# Designing a nanobody against a Rhizobium mRNA interferase toxin

The target is the motility quorum-sensing regulator/GCU-specific mRNA interferase toxin from a Rhizobium species.

Target sequence: MEKQRPTYDLEAIKLALGSVGTLAMTTSALRDALALGFDRGGIVETIAGMDRRMFYKSMTTFADHRVWQDVYHVPARGMVLYVKFQADVVTEFTVMAFKEK

Starting nanobody, numbered sequentially along the chain: QVQLQESGGGLVQPGGSLRLSCAASGSISSINLMGWYRQAPGKQREPVAISSSRGRTYYAEPVKGRFTISRDNAQNKVYLQMNSLKPEDTAVYYCWLLDKLRPEQSWGQGTQVTVSS

The predicted pose of the binder on its target:
């Protein structure tokens, strides 16, 4: 399923992922970010600069249609990034993707 | 459906303290975020403090060291202890809940906090 409004409040995401020590990402999202030249500090800085106008869509996962992921298109460092967030049971929010669009 | 009821707002002098309380009722999963947002006149609503049901807390930079969030998971209550209050803390404070297993946000009606001489 897809919708054109965020499932999660972006400002809550930015608060929860606001430091290197609180940043939560999947292994693949971190690997992709590092390959683009973003260290963990650069990832946090990129998230801190996001705003609502960058929102693209919210969608459910194929495995569980109750799990929603919010997708943003984020201008950074001369490229446009595909950044995806999900609420998680263990962490408050997790970066599920951080890659070139 | 979740209902949120705030209390504890008011008028206080700079340097004073207030304690906000919020009670959540209705169908709430055991895995959730509760917290406080604020909205000053002419500004966007912003998070102030968030507490997870698993014990993590997050604070906005302007309030770190002055505000303390706490929660009572058994009663689904969250509290905000606000110390060393400043005029820039003047805002309507809203209780907020995100149910993480059925992702849905809920908002209280807000309680006014005014910090002035």
């Amino acid at each position: 399923m897809e919708k054109q409004r965020p499932t999660y409040d972006l400002e809550a995401i930015k608060l929860a992922l606001g430091s290197v020590g609180t940043l939560a990402m999947t292994t693949s999202a971190l690997r992709d970010a590092l390959a683009l030249g973003f260290d963990r500090g650069g990832i946090v800085e990129t998230i801190a600069g996001m705003d609502r106008r960058m929102f693209y869509k919210s969608m459910t996962t194929f495995a569980d249609h109750r799990v929603w992921q919010d997708v943003y298109h984020v201008p950074a460092r001369g490229m446009v990034l595909y950044v995806k967030f999900q609420a998680d049971v263990v962490t408050e929010f997790t970066v599920m993707a951080f890659k070139e669009k | 459906q979740v209902q949120l009821q705030e209390s504890g707002g008011g008028l206080v002098q700079p340097g004073g303290s207030l304690r906000l309380s919020c009670a959540a009722s209705g169908s709430i999963s055991s895995i959730n975020l509760m917290g406080w947002y604020r909205q000053a006149p002419g500004k966007q609503r912003e998070p102030v403090a968030i507490s997870s049901s698993r014990g993590r807390t997050y604070y906005a930079e302007p309030v770190k060291g002055r505000f303390t969030i706490s929660r009572d998971n058994a009663q689904n209550k969250v509290y905000l202890q606000m110390n060393s209050l400043k005029p820039e803390d003047t805002a309507v404070y809203y209780c907020w809940l995100l149910d993480k297993l059925r992702p849905e946000q809920s908002w209280g009606q807000g309680t006014q906090v005014t910090v002035s001489s």

Every structure and change in binding described here is computed, and none is measured.

## Trial 1: K100R

The nanobody's K100, in CDR3, hydrogen-bonds to the backbone of target D88 and rests against target E92. Can arginine do the same job?

The swap is predicted to weaken binding. The complex cannot be modelled reliably, so the new contacts are unknown. Since the charge is unchanged, arginine's broader tip may be a poor fit.

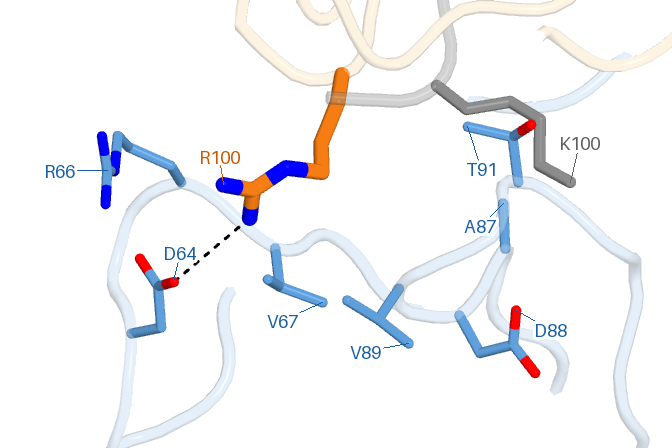
K100R near target A87, D88 and V89, with the old side chain gray, the new one orange and target residues blue. The close-ups each come from a single predicted structure, whose polar contacts are dashed; the text counts only contacts that most of the models share.

## Trial 2: K100R and P103G

What if K100R, at the contact with target D88 and E92, is paired with glycine in place of CDR3's P103, which lies against target T7 and Y8?

The pair scores far below the baseline, still the starting design, and its placement is uncertain. The drop exceeds that for K100R alone, suggesting that glycine adds a cost.

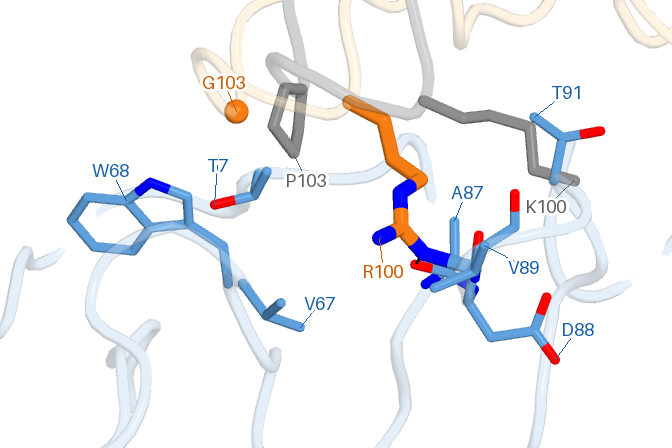
K100R and P103G near target T7, W68, D88 and V89.

## Trial 3: R54W

In CDR2, R54 only grazes target V89. What happens with tryptophan there?

The calculation strongly disfavors it and finds no dependable arrangement. So faint a contact does not explain the loss; perhaps the ring is too bulky, or the positive charge matters near this acidic loop.

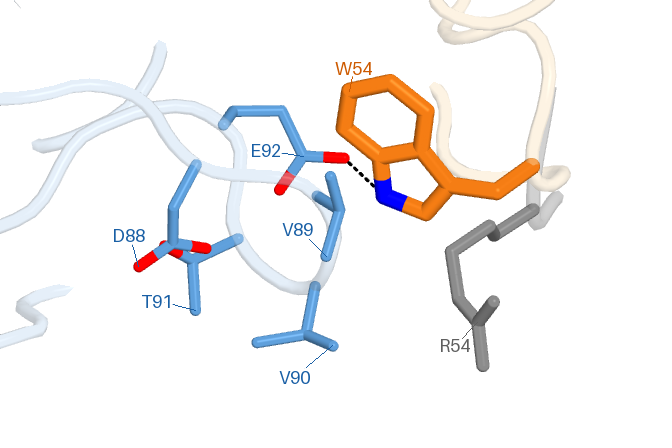
R54W beside target D88, V89 and E92.

## Trial 4: P103G

How does P103G fare alone, changing only the residue that meets target T7 and Y8?

It underperforms badly in silico, with no trustworthy geometry, so this swap suffices for a large loss. Glycine removes proline's nonpolar ring and frees the backbone, probably costing both contact and loop shape.

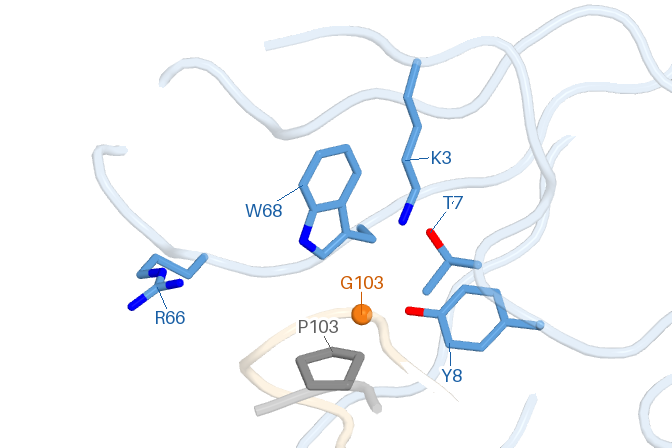
P103G near target T7, Y8 and W68.

## Trial 5: I31L

CDR1's I31 just brushes target V89. Does it matter if it becomes its isomer, leucine?

The variant is expected to be a stronger binder, and I31L joins the baseline. L31 now sits against V89, perhaps because branching farther from the backbone improves its reach.

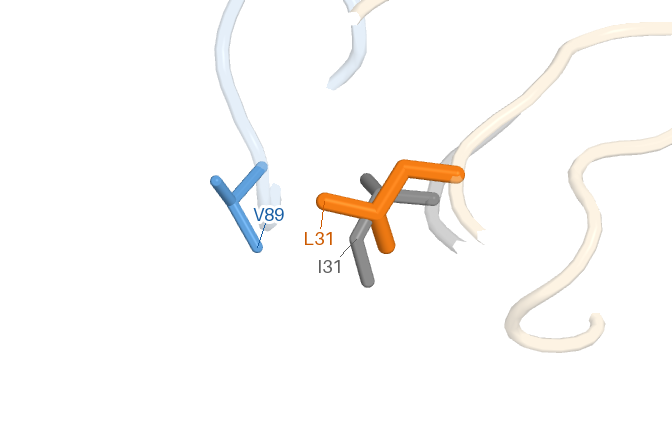
I31L beside target V89.

## Trial 6: K100L

In this baseline, K100 bonds to the backbone of target D88 and forms a salt bridge with target E92. What does leucine do in its place?

It scores below the baseline. L100 touches target A87, while the nanobody's S52 and R56 settle against E92. Here, those contacts apparently do not repay the lost polar bonds.

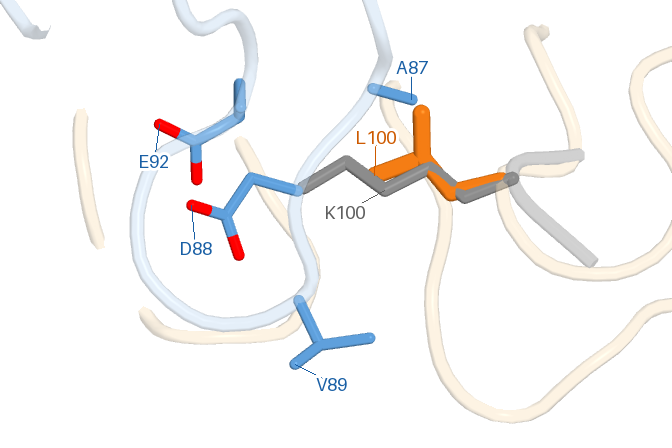
K100L among target A87, D88, V89 and E92.

## Trial 7: S52E and K100R

CDR2's S52 now makes only light contact with target E92, and K100 bonds to target D88 and E92. What follows from glutamate at 52 with arginine at 100?

Predicted binding weakens sharply, and the model is too uncertain to show contacts. E52 could repel E92, but K100R was disfavored earlier, and their shares cannot be separated.

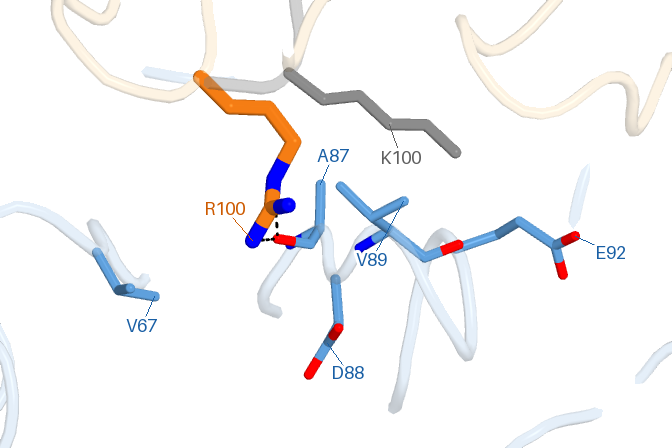
K100R near target D88, V89 and E92.

## Trial 8: P103K

P103 currently leans on target T7 and W68. How does a long, charged lysine compare?

This swap is heavily disfavored by the calculation, which cannot place the nanobody with confidence. Like glycine, lysine lacks a nonpolar ring, which this patch may prefer.

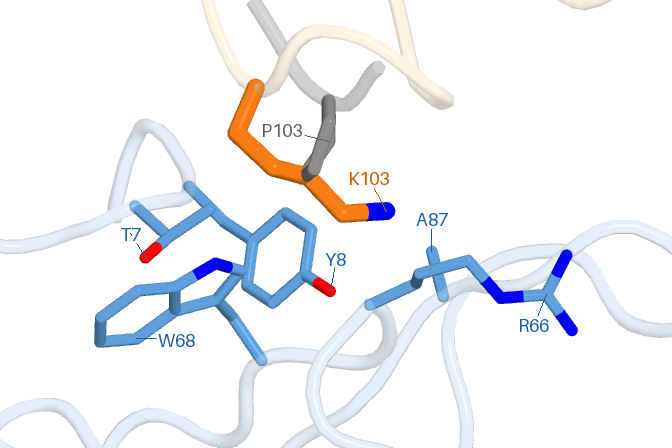
P103K near target T7, Y8, R66 and W68.

## Trial 9: I50R and L98R

CDR2's I50 covers target A12 and L15, and CDR3's L98 meets target Y8 and F93. What if both become arginine?

The result is expected to be a much weaker binder, with no reliable structure. Burying charge against nonpolar surfaces is a likely cause, though either swap, or both, could be responsible.

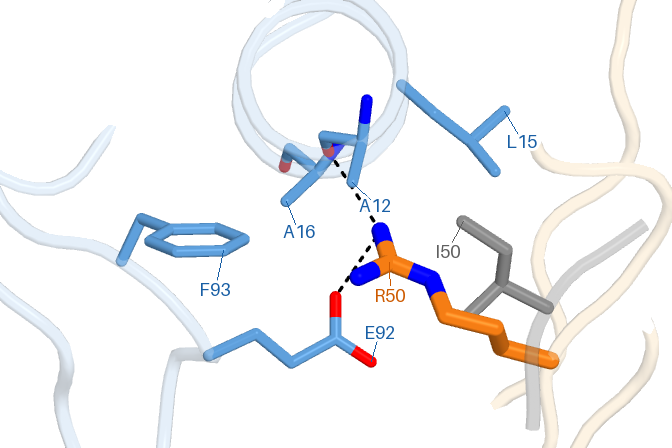
I50R near target A12, L15 and F93.

## Trial 10: W96L

The nanobody's W96, at the base of CDR3, rests on target A12. Is leucine enough here?

It scores far below the baseline, and its position on the target is unresolved. Alanine offers little side chain, so a large partner may be needed to fill the space. Tryptophan may also support CDR3.

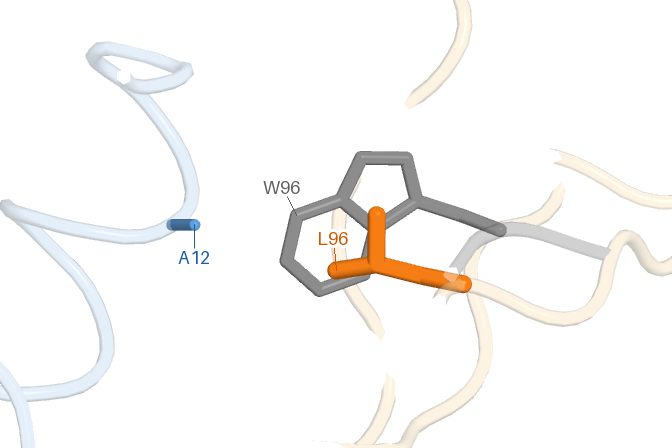
W96L opposite target A12.

## Trial 11: S52H

The nanobody's S52 sits at the edge of target E92. What does histidine make of that position?

The swap is predicted to weaken binding greatly, leaving no credible model. Both replacements tried here are larger than serine, so room may be limited, although only histidine was tested alone.

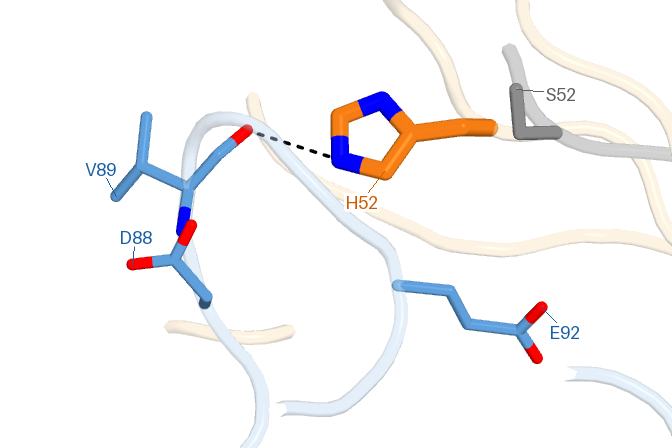
S52H near target D88, V89 and E92.

## Trial 12: P103F

Next, P103 becomes phenylalanine. How does an aromatic ring compare with proline's against target T7 and W68?

It scores about level with the baseline, so proline stays. F103 reaches target Y8, R66, V67 and W68, yet the wider contact brings no predicted gain. Set beside glycine and lysine, this suggests that a nonpolar ring matters more than proline's particular backbone.

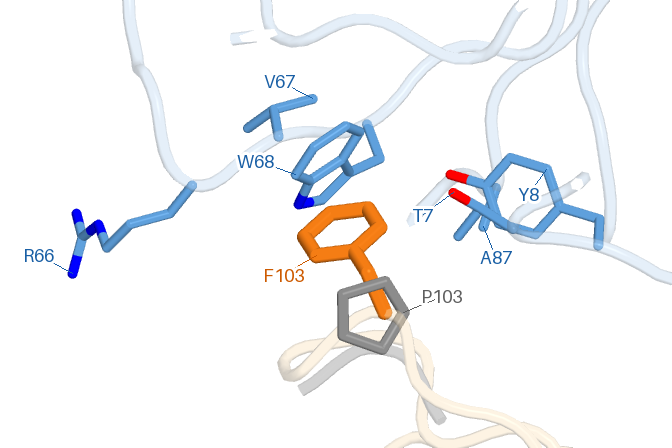
P103F among target Y8, R66, V67 and W68.

## Trial 13: Q105M

CDR3's Q105 makes glancing contact with target D9. What changes with methionine?

The variant underperforms in silico. M105 lies against D9, and the nanobody gains contacts from P47 to target A12 and K100 to target V89, plus a salt bridge from R56 to target E92. However, W96 leaves target A12, L98 leaves target F93, and K100 loses its bond to target D88. That disturbance of CDR3 plausibly outweighs the gains.

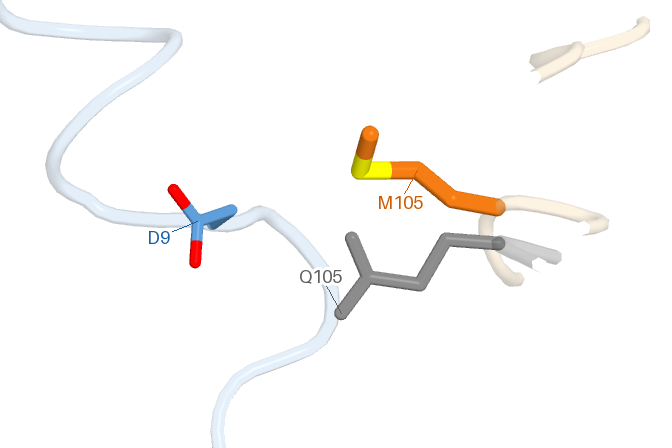
Q105M beside target D9.

## Trial 14: K100P

What if K100, with its bonds to the target's D88 backbone and E92 side chain, gives way to proline?

The calculation disfavors this swap. P100 touches target A87 and T91 but cannot make lysine's bonds. Although the nanobody's R56 moves against E92, its L33 loses contact with that residue and its Y58 loses a hydrogen bond to it. The poorer hold on E92 may explain the result.

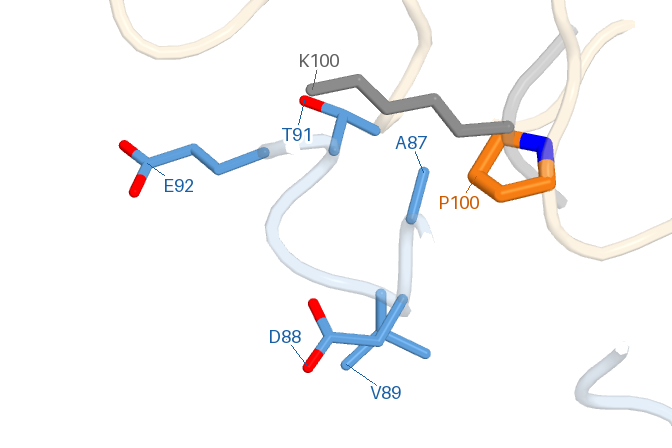
K100P near target A87, D88, T91 and E92.

## Trial 15: L31E and I50M

The nanobody's L31 contacts target V89, and its I50 contacts target A12 and L15. How do glutamate at 31 and methionine at 50 fare together?

The pair outperforms the baseline in silico, and both swaps are carried forward. Each new residue keeps the same partners, while the nanobody's S52 closes on target E92 and its K100 on V89. Flexible methionine may fit the helix better, and glutamate's carbon stem can still meet valine, but neither swap can be credited alone.

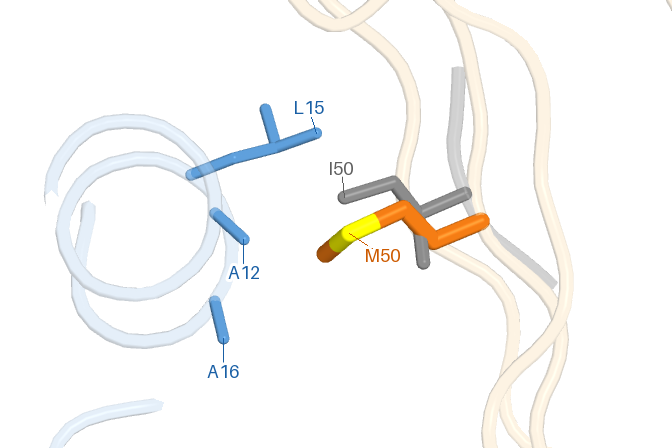
I50M against target A12, L15 and A16.

## Trial 16: K100L

K100 now lies along target A87, D88 and V89, hydrogen-bonding to the backbone of the last two and forming a salt bridge with target E92. What does leucine do on this baseline?

It is predicted to strengthen binding greatly, and the swap is kept. L100 nestles against V89 and E92, while the nanobody's R56 forms a salt bridge with E92.

In trial 6, leucine met A87 instead, and R56 touched E92 without that bridge. With E31 and M50 present, the interface seems to let leucine cover V89 while R56 takes over the charge pairing. The bridge is unlikely to be the whole explanation, since it also appeared with the disfavored Q105M.

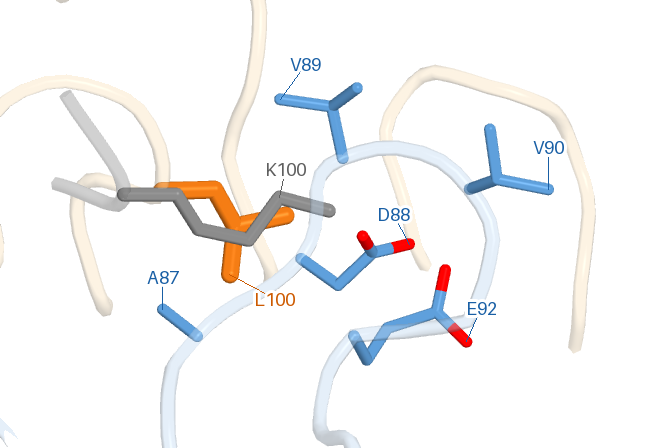
K100L among target D88, V89 and E92.

## What the predictions favor

The best design differs from the start by I31E, I50M and K100L. It scores far above the start, and its interface is modelled with confidence.

Final sequence: QVQLQESGGGLVQPGGSLRLSCAASGSISSENLMGWYRQAPGKQREPVAMSSSRGRTYYAEPVKGRFTISRDNAQNKVYLQMNSLKPEDTAVYYCWLLDLLRPEQSWGQGTQVTVSS

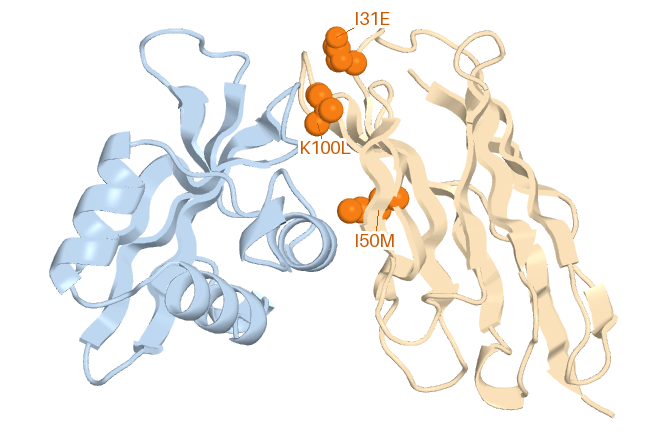
The final complex, with the target pale blue, the nanobody pale orange and the changed side chains as orange spheres.

Against the target's helix at A12, L15 and A16, the predictions favor nonpolar cover from the nanobody's M50 and Y58, with a large W96 over A12. Target Y8 and F93 meet the nanobody's L98, and position 103 does best with proline or phenylalanine. In the framework, Y37 hydrogen-bonds to target D9 and P47 touches target E11 and L15, though neither was varied.

On the target's loop, V89 is met by the nanobody's E31, R54 and L100. Target E92 takes hydrogen bonds from a small S52 and from Y58, and a salt bridge from R56. Leucine at 100 is favored with E31 and M50 present; with L31 and I50, lysine is preferred.

The predictions argue against larger residues at 52, tryptophan at 54, leucine at 96, arginine or proline at 100, glycine or lysine at 103, methionine at 105, and paired arginines at 50 and 98. Overall, they favor close nonpolar contact on the target's helix and V89, with polar partners around its E92.